The target was a fibronectin type III domain-containing protein from Microbacteriaceae: MGLTAETGGGSGEVLLRWTQNPEPDVVSYIVLRATTPGGSLTQIGTVSRLEVTQFQYVPFVDSQATVAYYRVRAVDSAGQEGPKSTEVCGAAPGFSC

The starting binder was an antibody Fv: VH: EVQLVQSGAEVKKPGESLKISCKGSGYWFTYYLISWVRQMPGKGLEWMGFIFPEESVTNYAPSFQGQVTISADKSISTAYLQWSSLKASDTAMYYCARQASGNSGNGLDSWGQGTLVTVSS VL: DIQMTQSPSSLSASVGDRVTITCRASQSILSELAWYQQKPGKAPKLLIYAASSLESGVPSRFSGSGSGTDFTLTISSLQPEDFATYYCQQGFLTPLTFGQGTKVEIK

Here is the predicted structure of the unmutated complex.
Amino acid sequence: MGLTAETGGGSGEVLLRWTQNPEPDVVSYIVLRATTPGGSLTQIGTVSRLEVTQFQYVPFVDSQATVAYYRVRAVDSAGQEGPKSTEVCGAAPGFSC
Amino acid sequence: EVQLVQSGAEVKKPGESLKISCKGSGYWFTYYLISWVRQMPGKGLEWMGFIFPEESVTNYAPSFQGQVTISADKSISTAYLQWSSLKASDTAMYYCARQASGNSGNGLDSWGQGTLVTVSS
Amino acid sequence: DIQMTQSPSSLSASVGDRVTITCRASQSILSELAWYQQKPGKAPKLLIYAASSLESGVPSRFSGSGSGTDFTLTISSLQPEDFATYYCQQGFLTPLTFGQGTKVEIK
Repeated sequence: MGLTAETGGGSGEVLLRWTQNPEPDVVSYIVLRATTPGGSLTQIGTVSRLEVTQFQYVPFVDSQATVAYYRVRAVDSAGQEGPKSTEVCGAAPGFSC
Repeated sequence: EVQLVQSGAEVKKPGESLKISCKGSGYWFTYYLISWVRQMPGKGLEWMGFIFPEESVTNYAPSFQGQVTISADKSISTAYLQWSSLKASDTAMYYCARQASGNSGNGLDSWGQGTLVTVSS
Repeated sequence: DIQMTQSPSSLSASVGDRVTITCRASQSILSELAWYQQKPGKAPKLLIYAASSLESGVPSRFSGSGSGTDFTLTISSLQPEDFATYYCQQGFLTPLTFGQGTKVEIK
């Protein structure tokens, strides 16, 4: 997956990016967030099929963060969810991991 | 605040070239798609294509493929729409719009003010 | 290509009326539908994203519903500033496509 997180330009922003899965049947991604390392994950959004089919790197903006811990999982055309990525820490402007 | 500011109105003759611009500010330009949308006089909205500036990846609607060029210059946060040879049928309003991918929406959430292009002999 | 068909093409209504506009996709787009408002001489404005999520700053009288192929924009009590043209748009697959628009006029 290659999940990375960068501090965004606006308040509360963490900019996520990962490498698209090579499998042709991946149709979306689920973005997960925890507030502590290894903590309970909440789904904070999905990446649409449009973005999955067009790009090598998949972008996602979390606009409601301070310090957060992210994972991503792929979803196939049958609705099956893949394994969670490794955890990545991201921090909004004014915060640090 | 997110802003998209387009270049000014253009009056052209058939056969002339044109490049119009869309400058983004208030956000990380390369993390979002920029779409171009045509609106012919009295008509609805038509999606022309987009660019993902981070990768310079473009996608065109079939009716616009080969008719226009979409490009971007990341260093100045600007997207472009370009014709090599204008036709009278290119007379329209042209909008640029940003598409977010994130937990605050995936629609065309910020639009430029539009660029009116008039092509007449 | 995914075709988006709006209904009606136009309507006349009075201030205070409940207005319903529908949008049908030629194939499932899950919930990847947006609604826009456009007033004459102005750029479109995003109202609803992800079929039912209200964009920041949009009045709560606007709501969206639906998934799959059938979607609805509702204005619960029409206000003078709501007379405009409304467009749906799918964001599921390229080419992105808009409905033909619904013009809401004062009665």

The site spanned target strands carrying L15, R17, T46 to S48 and P59 to V61, loops around G9 and F55, and the helical L50 and E51. Binder residues are marked heavy or light, and all unmarked residues belong to the target. Numbering is sequential along each chain and follows no antibody scheme. All structures were predicted, and every effect described was computed from the modelled interface, not measured.

The first mutant combined heavy E54Y in CDR-H2 with light E32F in CDR-L1, and it outperformed the starting design in silico. The light-chain glutamate had only grazed S48, whereas the phenylalanine lay against S28, T46, V47 and S48, suggesting that a broad ring suited this uncharged patch. Heavy 54 stayed at the fringe of R17. The pose shifted, and the two contributions could not be separated. This mutant became the baseline.

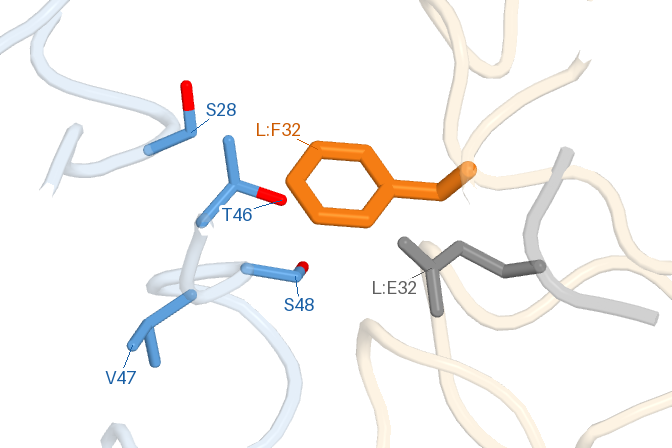
Light E32F beside target S28, T46, V47 and S48, with the old side chain in gray, the new one in orange and target residues in blue. These views use one predicted model apiece and draw its polar contacts as dashes; the text goes by what most predictions agree on, which may be fewer bonds.

Heavy S101Y in CDR-H3 with light F92L in CDR-L3 lowered predicted affinity. As the binder shifted, heavy 101 exchanged its F60 contact and main-chain hydrogen bond with V61 for packing against V47. Light 92 kept V27 but lost L50 and its backbone bond to S48.

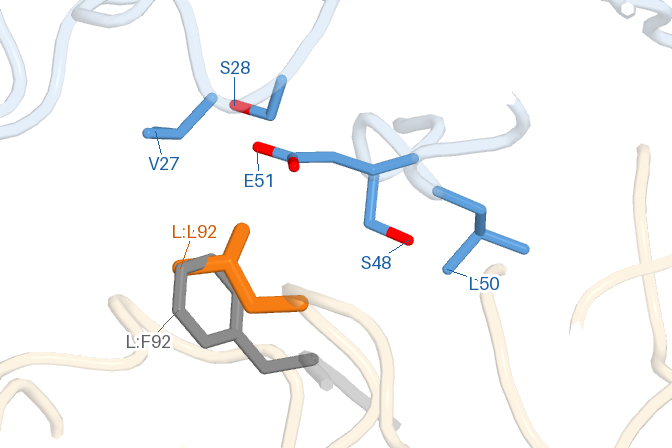
Light F92L with target V27, S48 and L50.

Pairing heavy W28H in CDR-H1 with light F32L made the modelled interaction much weaker. The tryptophan had covered G8, G9 and L15 and bonded to E13 through its backbone, while the histidine, in an altered pose, reached only G9. The leucine retained T46 and S48 but not S28 or V47.

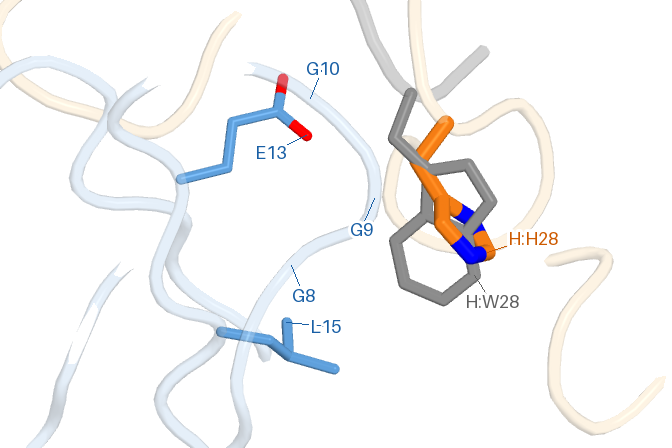
Heavy W28H with target G8, G9, E13 and L15.

Light L30K in CDR-L1 was strongly disfavored by the calculation. The leucine had only brushed V27 and S28, and the mutant could not be placed reliably on the target. Such marginal contacts did not explain so large an effect.

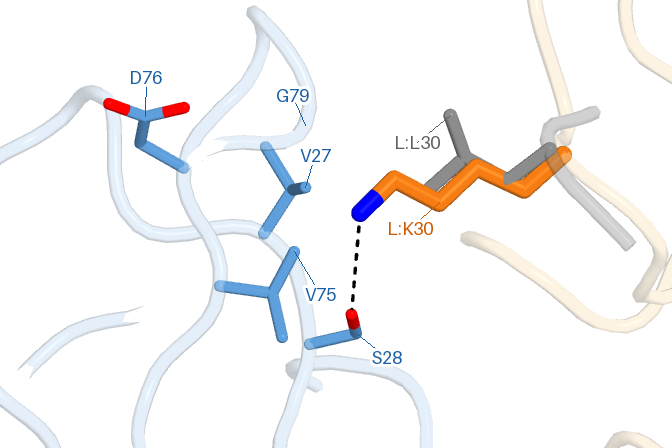
Light L30K with target V27, S28 and D76.

With light F32L alone, predicted binding was much weaker. The ring had spanned S28 and T46 to S48, and with leucine no dependable binding geometry emerged. Hydrophobicity alone thus seemed insufficient here, perhaps because a branched side chain lacks the flat face of phenylalanine.

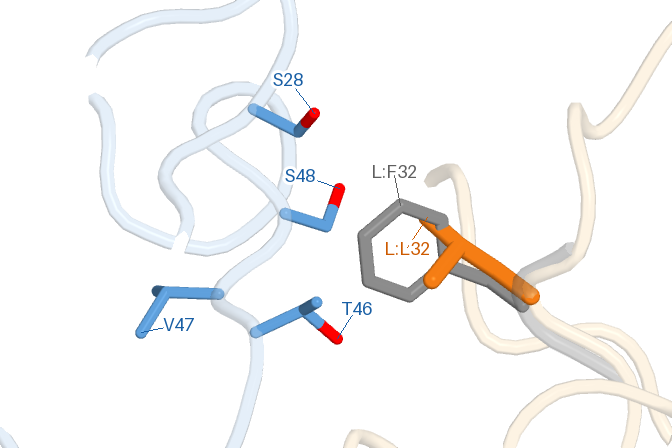
Light F32L, laid onto the baseline pose, with target S28, T46, V47 and S48.

A mutant carrying heavy L33A, F52Y and N106I with light F32W underperformed by a wide margin in silico. In the baseline, heavy L33 touched F55, heavy F52 touched F55 and P59, heavy N106 bonded to the T46 backbone, and light F32 covered the adjoining patch. The new complex was too uncertain to interpret, and no single mutation could be blamed.

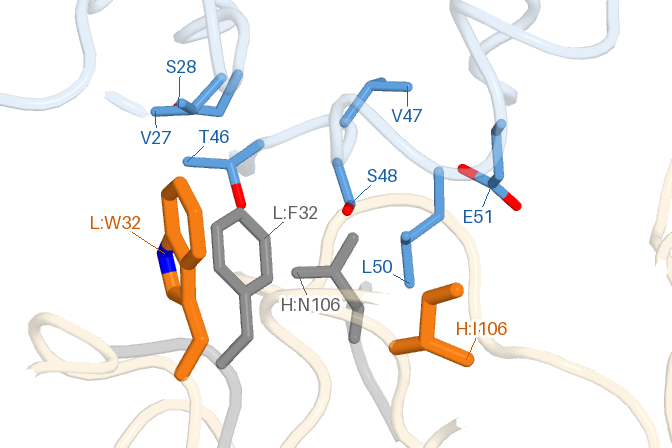
Light F32W and heavy N106I with target S28, T46, V47 and S48.

Heavy W28S, L33I and S101Y together with light F92L gave higher predicted affinity. Heavy S28 preserved the backbone bond to E13 and added hydrogen bonds to E13 and the G9 backbone, a plausible fit for a small hydroxyl beside a glycine-rich loop. Heavy I33 still met F55, heavy Y101 maintained the F60 and V61 interactions, and light L92 made only glancing contacts. Because the latter two mutations had been disfavored as a pair, the gain probably depended on one or both CDR-H1 changes. All four entered the baseline.

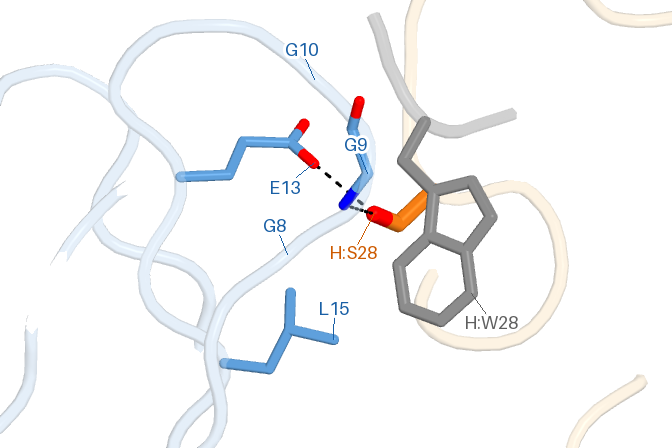
Heavy W28S with target G9, E13 and L15.

The calculation strongly disfavored heavy Y31W combined with heavy F52M. In CDR-H1, heavy Y31 had hydrogen-bonded to E6 while resting on L15, P59 and V61. Tryptophan extended to L16 and R17 but lost the E6 bond and V61. Methionine kept the F55 and P59 contacts of heavy F52, while heavy N106 lost its bond to T46.

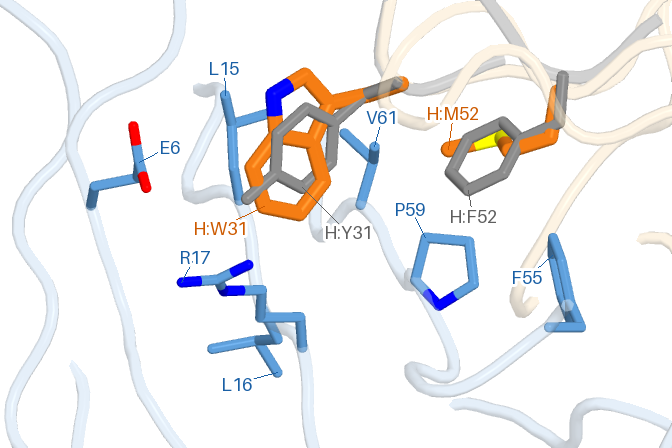
Heavy Y31W and F52M with target E6, L15, R17, F55 and P59.

Heavy E55W in CDR-H2 weakened predicted binding. The glutamate had lain against F55 and Q56 and hydrogen-bonded to the backbone of Q56 and Y57. Tryptophan instead leaned on Y57 and P59. An indole cannot accept hydrogen bonds as a carboxylate does, and the new packing apparently did not compensate.

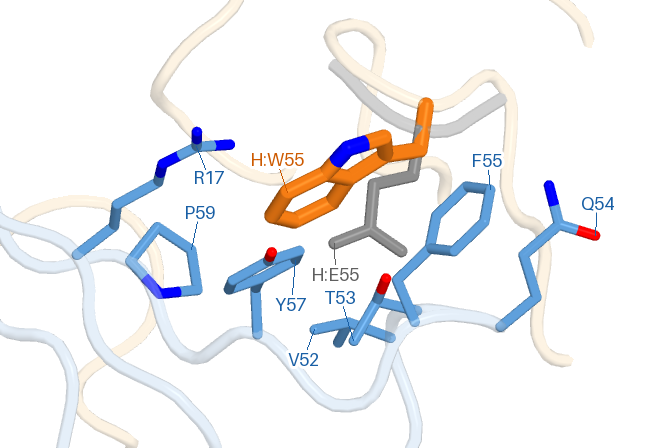
Heavy E55W with target F55, Y57 and P59.

With heavy Y32F and F52G, predicted affinity was far lower. Heavy 32 still touched V61, but glycine at heavy 52 gave up P59 and scarcely reached F55. The binder moved, and heavy Y101 lost F60 and V61. Removal of the ring was the likelier cause, though it was not tested alone.

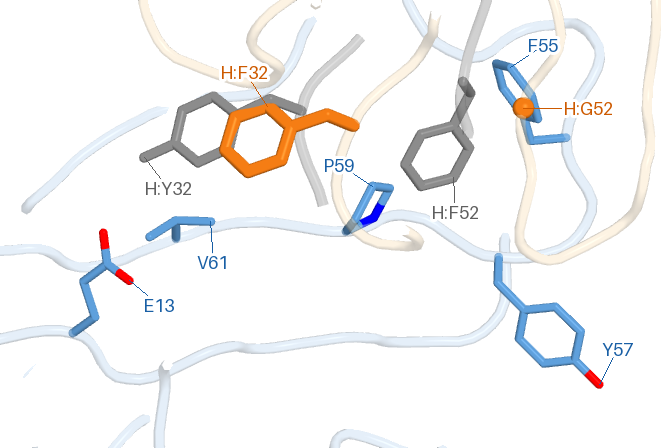
Heavy Y32F and F52G with target F55, P59 and V61.

Heavy S28D, V57R, S104T and N106R jointly made the modelled interaction much weaker. The aspartate replaced the serine's hydrogen bonds with a negative charge near E13, which was probably repulsive. Heavy R57 kept F55 but lost Q54, and heavy R106 found no stable partner in place of T46. Heavy T104 bonded to S48 in the shifted pose, without offsetting the losses.

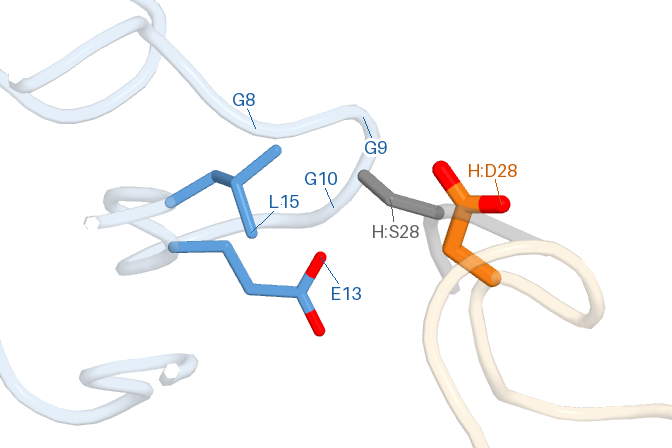
Heavy S28D with target G9, E13 and L15.

The single mutation heavy Y31T greatly underperformed the baseline in silico. Threonine retained L15 but lost the E6 hydrogen bond and the P59 and V61 contacts. Although it also carries a hydroxyl, it was presumably too short to bridge these strands.

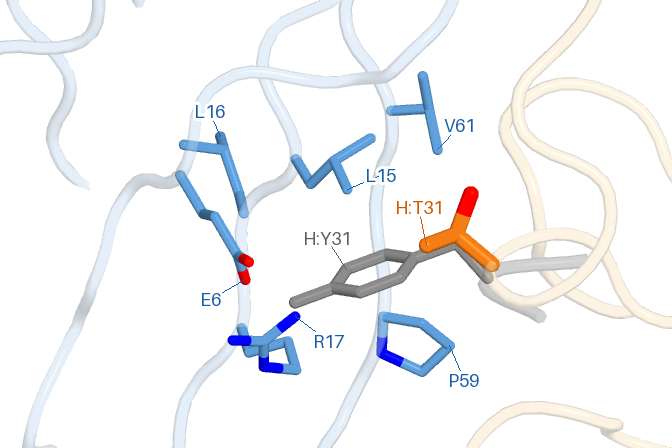
Heavy Y31T with target E6, L15, P59 and V61.

For the combination of heavy S28Y, F52M, N103R and G105N, predicted binding was far weaker. Heavy Y28 held G9 but not E13. Heavy 52 and 103 both left F55 and P59 as the pose changed, the methionine moving to T53 and V58 and the arginine to the edge of I44 and G45. Heavy N105 gained hydrogen bonds to S48, apparently too little in exchange.

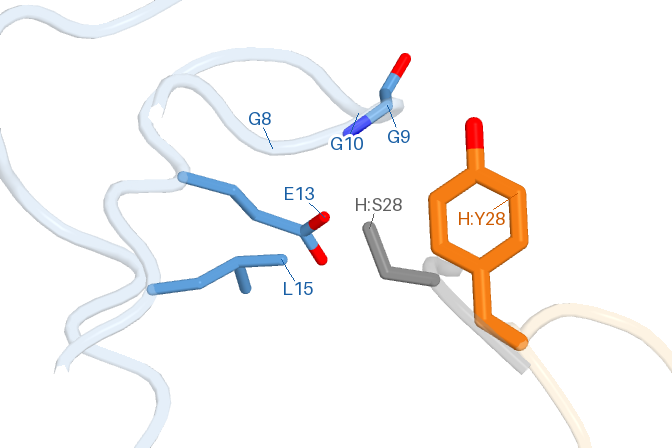
Heavy S28Y with target G9, E13 and L15.

Heavy Y27F, Y32R and N103H with light L30I were heavily disfavored by the calculation. Heavy Y32 had rested on V61 and heavy N103 on F55 and P59, while the other two positions were peripheral. No trustworthy pose was obtained, so the cause remained unresolved.

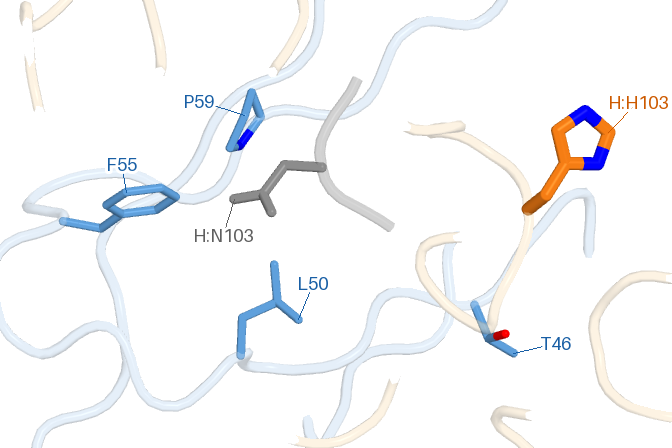
Heavy N103H, laid onto the baseline pose, with target F55 and P59.

Heavy Y31R sharply lowered predicted affinity. Arginine kept V61 and formed a salt bridge with E13, but abandoned E6, L15 and P59. In the rearranged complex, heavy S28 lost its bonds to G9 and E13, so the new charge pair seemed to come at the expense of an existing network.

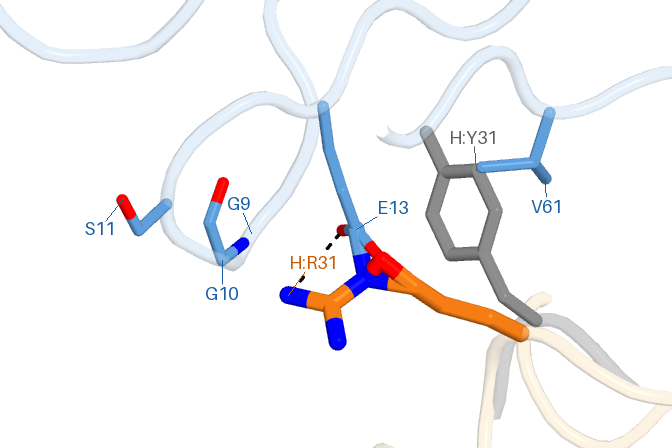
Heavy Y31R, with the baseline binder laid onto the new pose, beside target G9, E13 and V61.

When heavy Y27K, Y54F and G105A were combined with light L92S, the modelled interaction became much weaker. The lysine reached E6 through a salt bridge and bonded to the T7 backbone. However, heavy F54, lacking a hydroxyl, lost the R17 hydrogen bond and moved to Y57 and P59. Heavy A105 and light S92 made no lasting contacts, and the shifted binder lost the main-chain bond between heavy Y101 and V61.

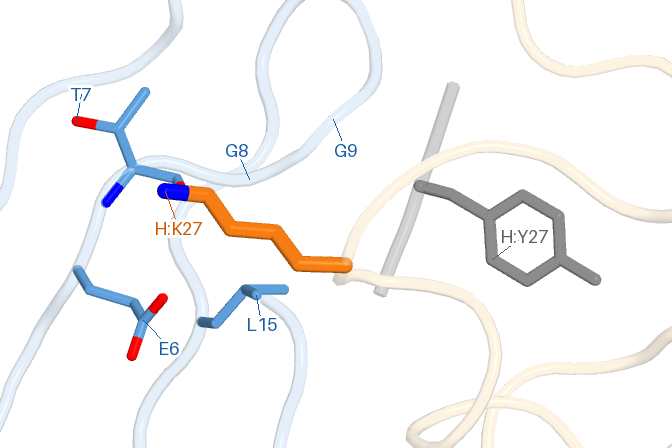
Heavy Y27K, with the baseline binder laid onto the new pose, beside target E6 and T7.

Heavy F52Y on its own made predicted binding much stronger and was carried into the baseline. The ring sat on F55 and P59 as before, so its own contacts did not explain the gain. Nearby, heavy Y31 added packing against E6 and G8 and a hydrogen bond to the T7 backbone, while heavy S28 lost L15 and light G91 lost its bond to S48. The hydroxyl may have subtly reseated the neighboring loop. Any benefit in the earlier mutant containing heavy F52Y had presumably been masked by its companion mutations or different background.

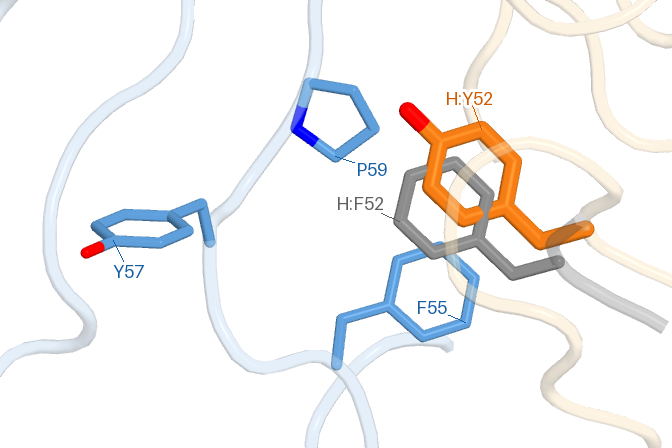
Heavy F52Y with target F55, Y57 and P59.

Heavy Y31D gave far lower predicted affinity than this baseline. Aspartate kept L15 and formed a salt bridge with R17, but lost E6, T7, G8 and V61. Heavy E55 lost its own salt bridge to R17, and heavy Y54 its contacts with E6 and L15. As with arginine, a charge pair appeared to be a poor substitute for the tyrosine.

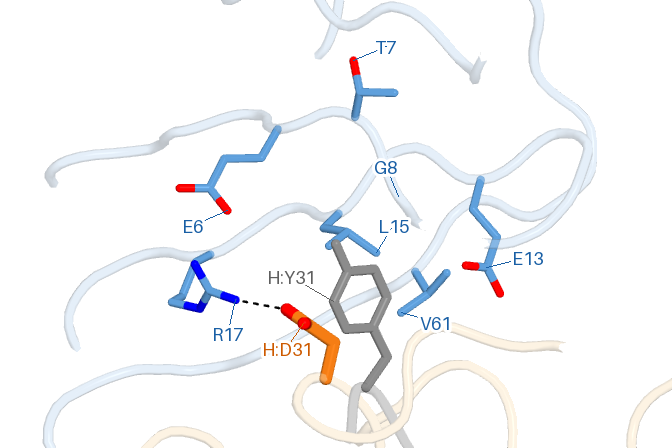
Heavy Y31D with target E6, T7, L15, R17 and V61.

The best design carried heavy W28S, L33I, F52Y, E54Y and S101Y with light E32F and F92L. It had a confidently modelled interface and far outperformed the starting Fv in silico.

Its sequence was: VH: EVQLVQSGAEVKKPGESLKISCKGSGYSFTYYIISWVRQMPGKGLEWMGFIYPYESVTNYAPSFQGQVTISADKSISTAYLQWSSLKASDTAMYYCARQAYGNSGNGLDSWGQGTLVTVSS VL: DIQMTQSPSSLSASVGDRVTITCRASQSILSFLAWYQQKPGKAPKLLIYAASSLESGVPSRFSGSGSGTDFTLTISSLQPEDFATYYCQQGLLTPLTFGQGTKVEIK

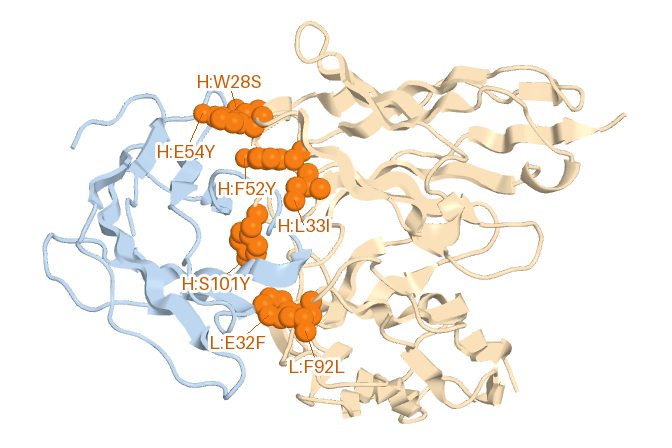
The final complex, with the target in pale blue, the binder in pale orange and side chains that differ from the start as orange spheres.

Overall, the predictions favored specific aromatic residues at three positions, each supported by single mutations. Tyrosine at heavy 31 bridged L15 and V61 while hydrogen-bonding to E6 and T7, tyrosine at heavy 52 covered F55 and P59, and phenylalanine at light 32 lay across S28 and T46 to S48. Glutamate was preferred to tryptophan at heavy 55, where it engaged R17 and the backbone of Q56 and Y57.

Evidence for other positions came from combined mutations and was less direct. The favored design had a small hydrogen-bonding serine at heavy 28 beside G9 and E13, tyrosine at heavy 54 by E6 and R17, aliphatic residues at heavy 33 and 57 against F55, and asparagine at heavy 106 bonded to T46. Heavy 101 paired with the V61 backbone, which either serine or tyrosine could do.

The predictions disfavored short or charged residues at heavy 31, leucine at light 32 and lysine at light 30. Mutants that removed the ring at heavy 52 or placed an acid at heavy 28, next to E13, also underperformed. New salt bridges and bulkier side chains were generally not favored when they displaced existing hydrogen bonds and ring packing.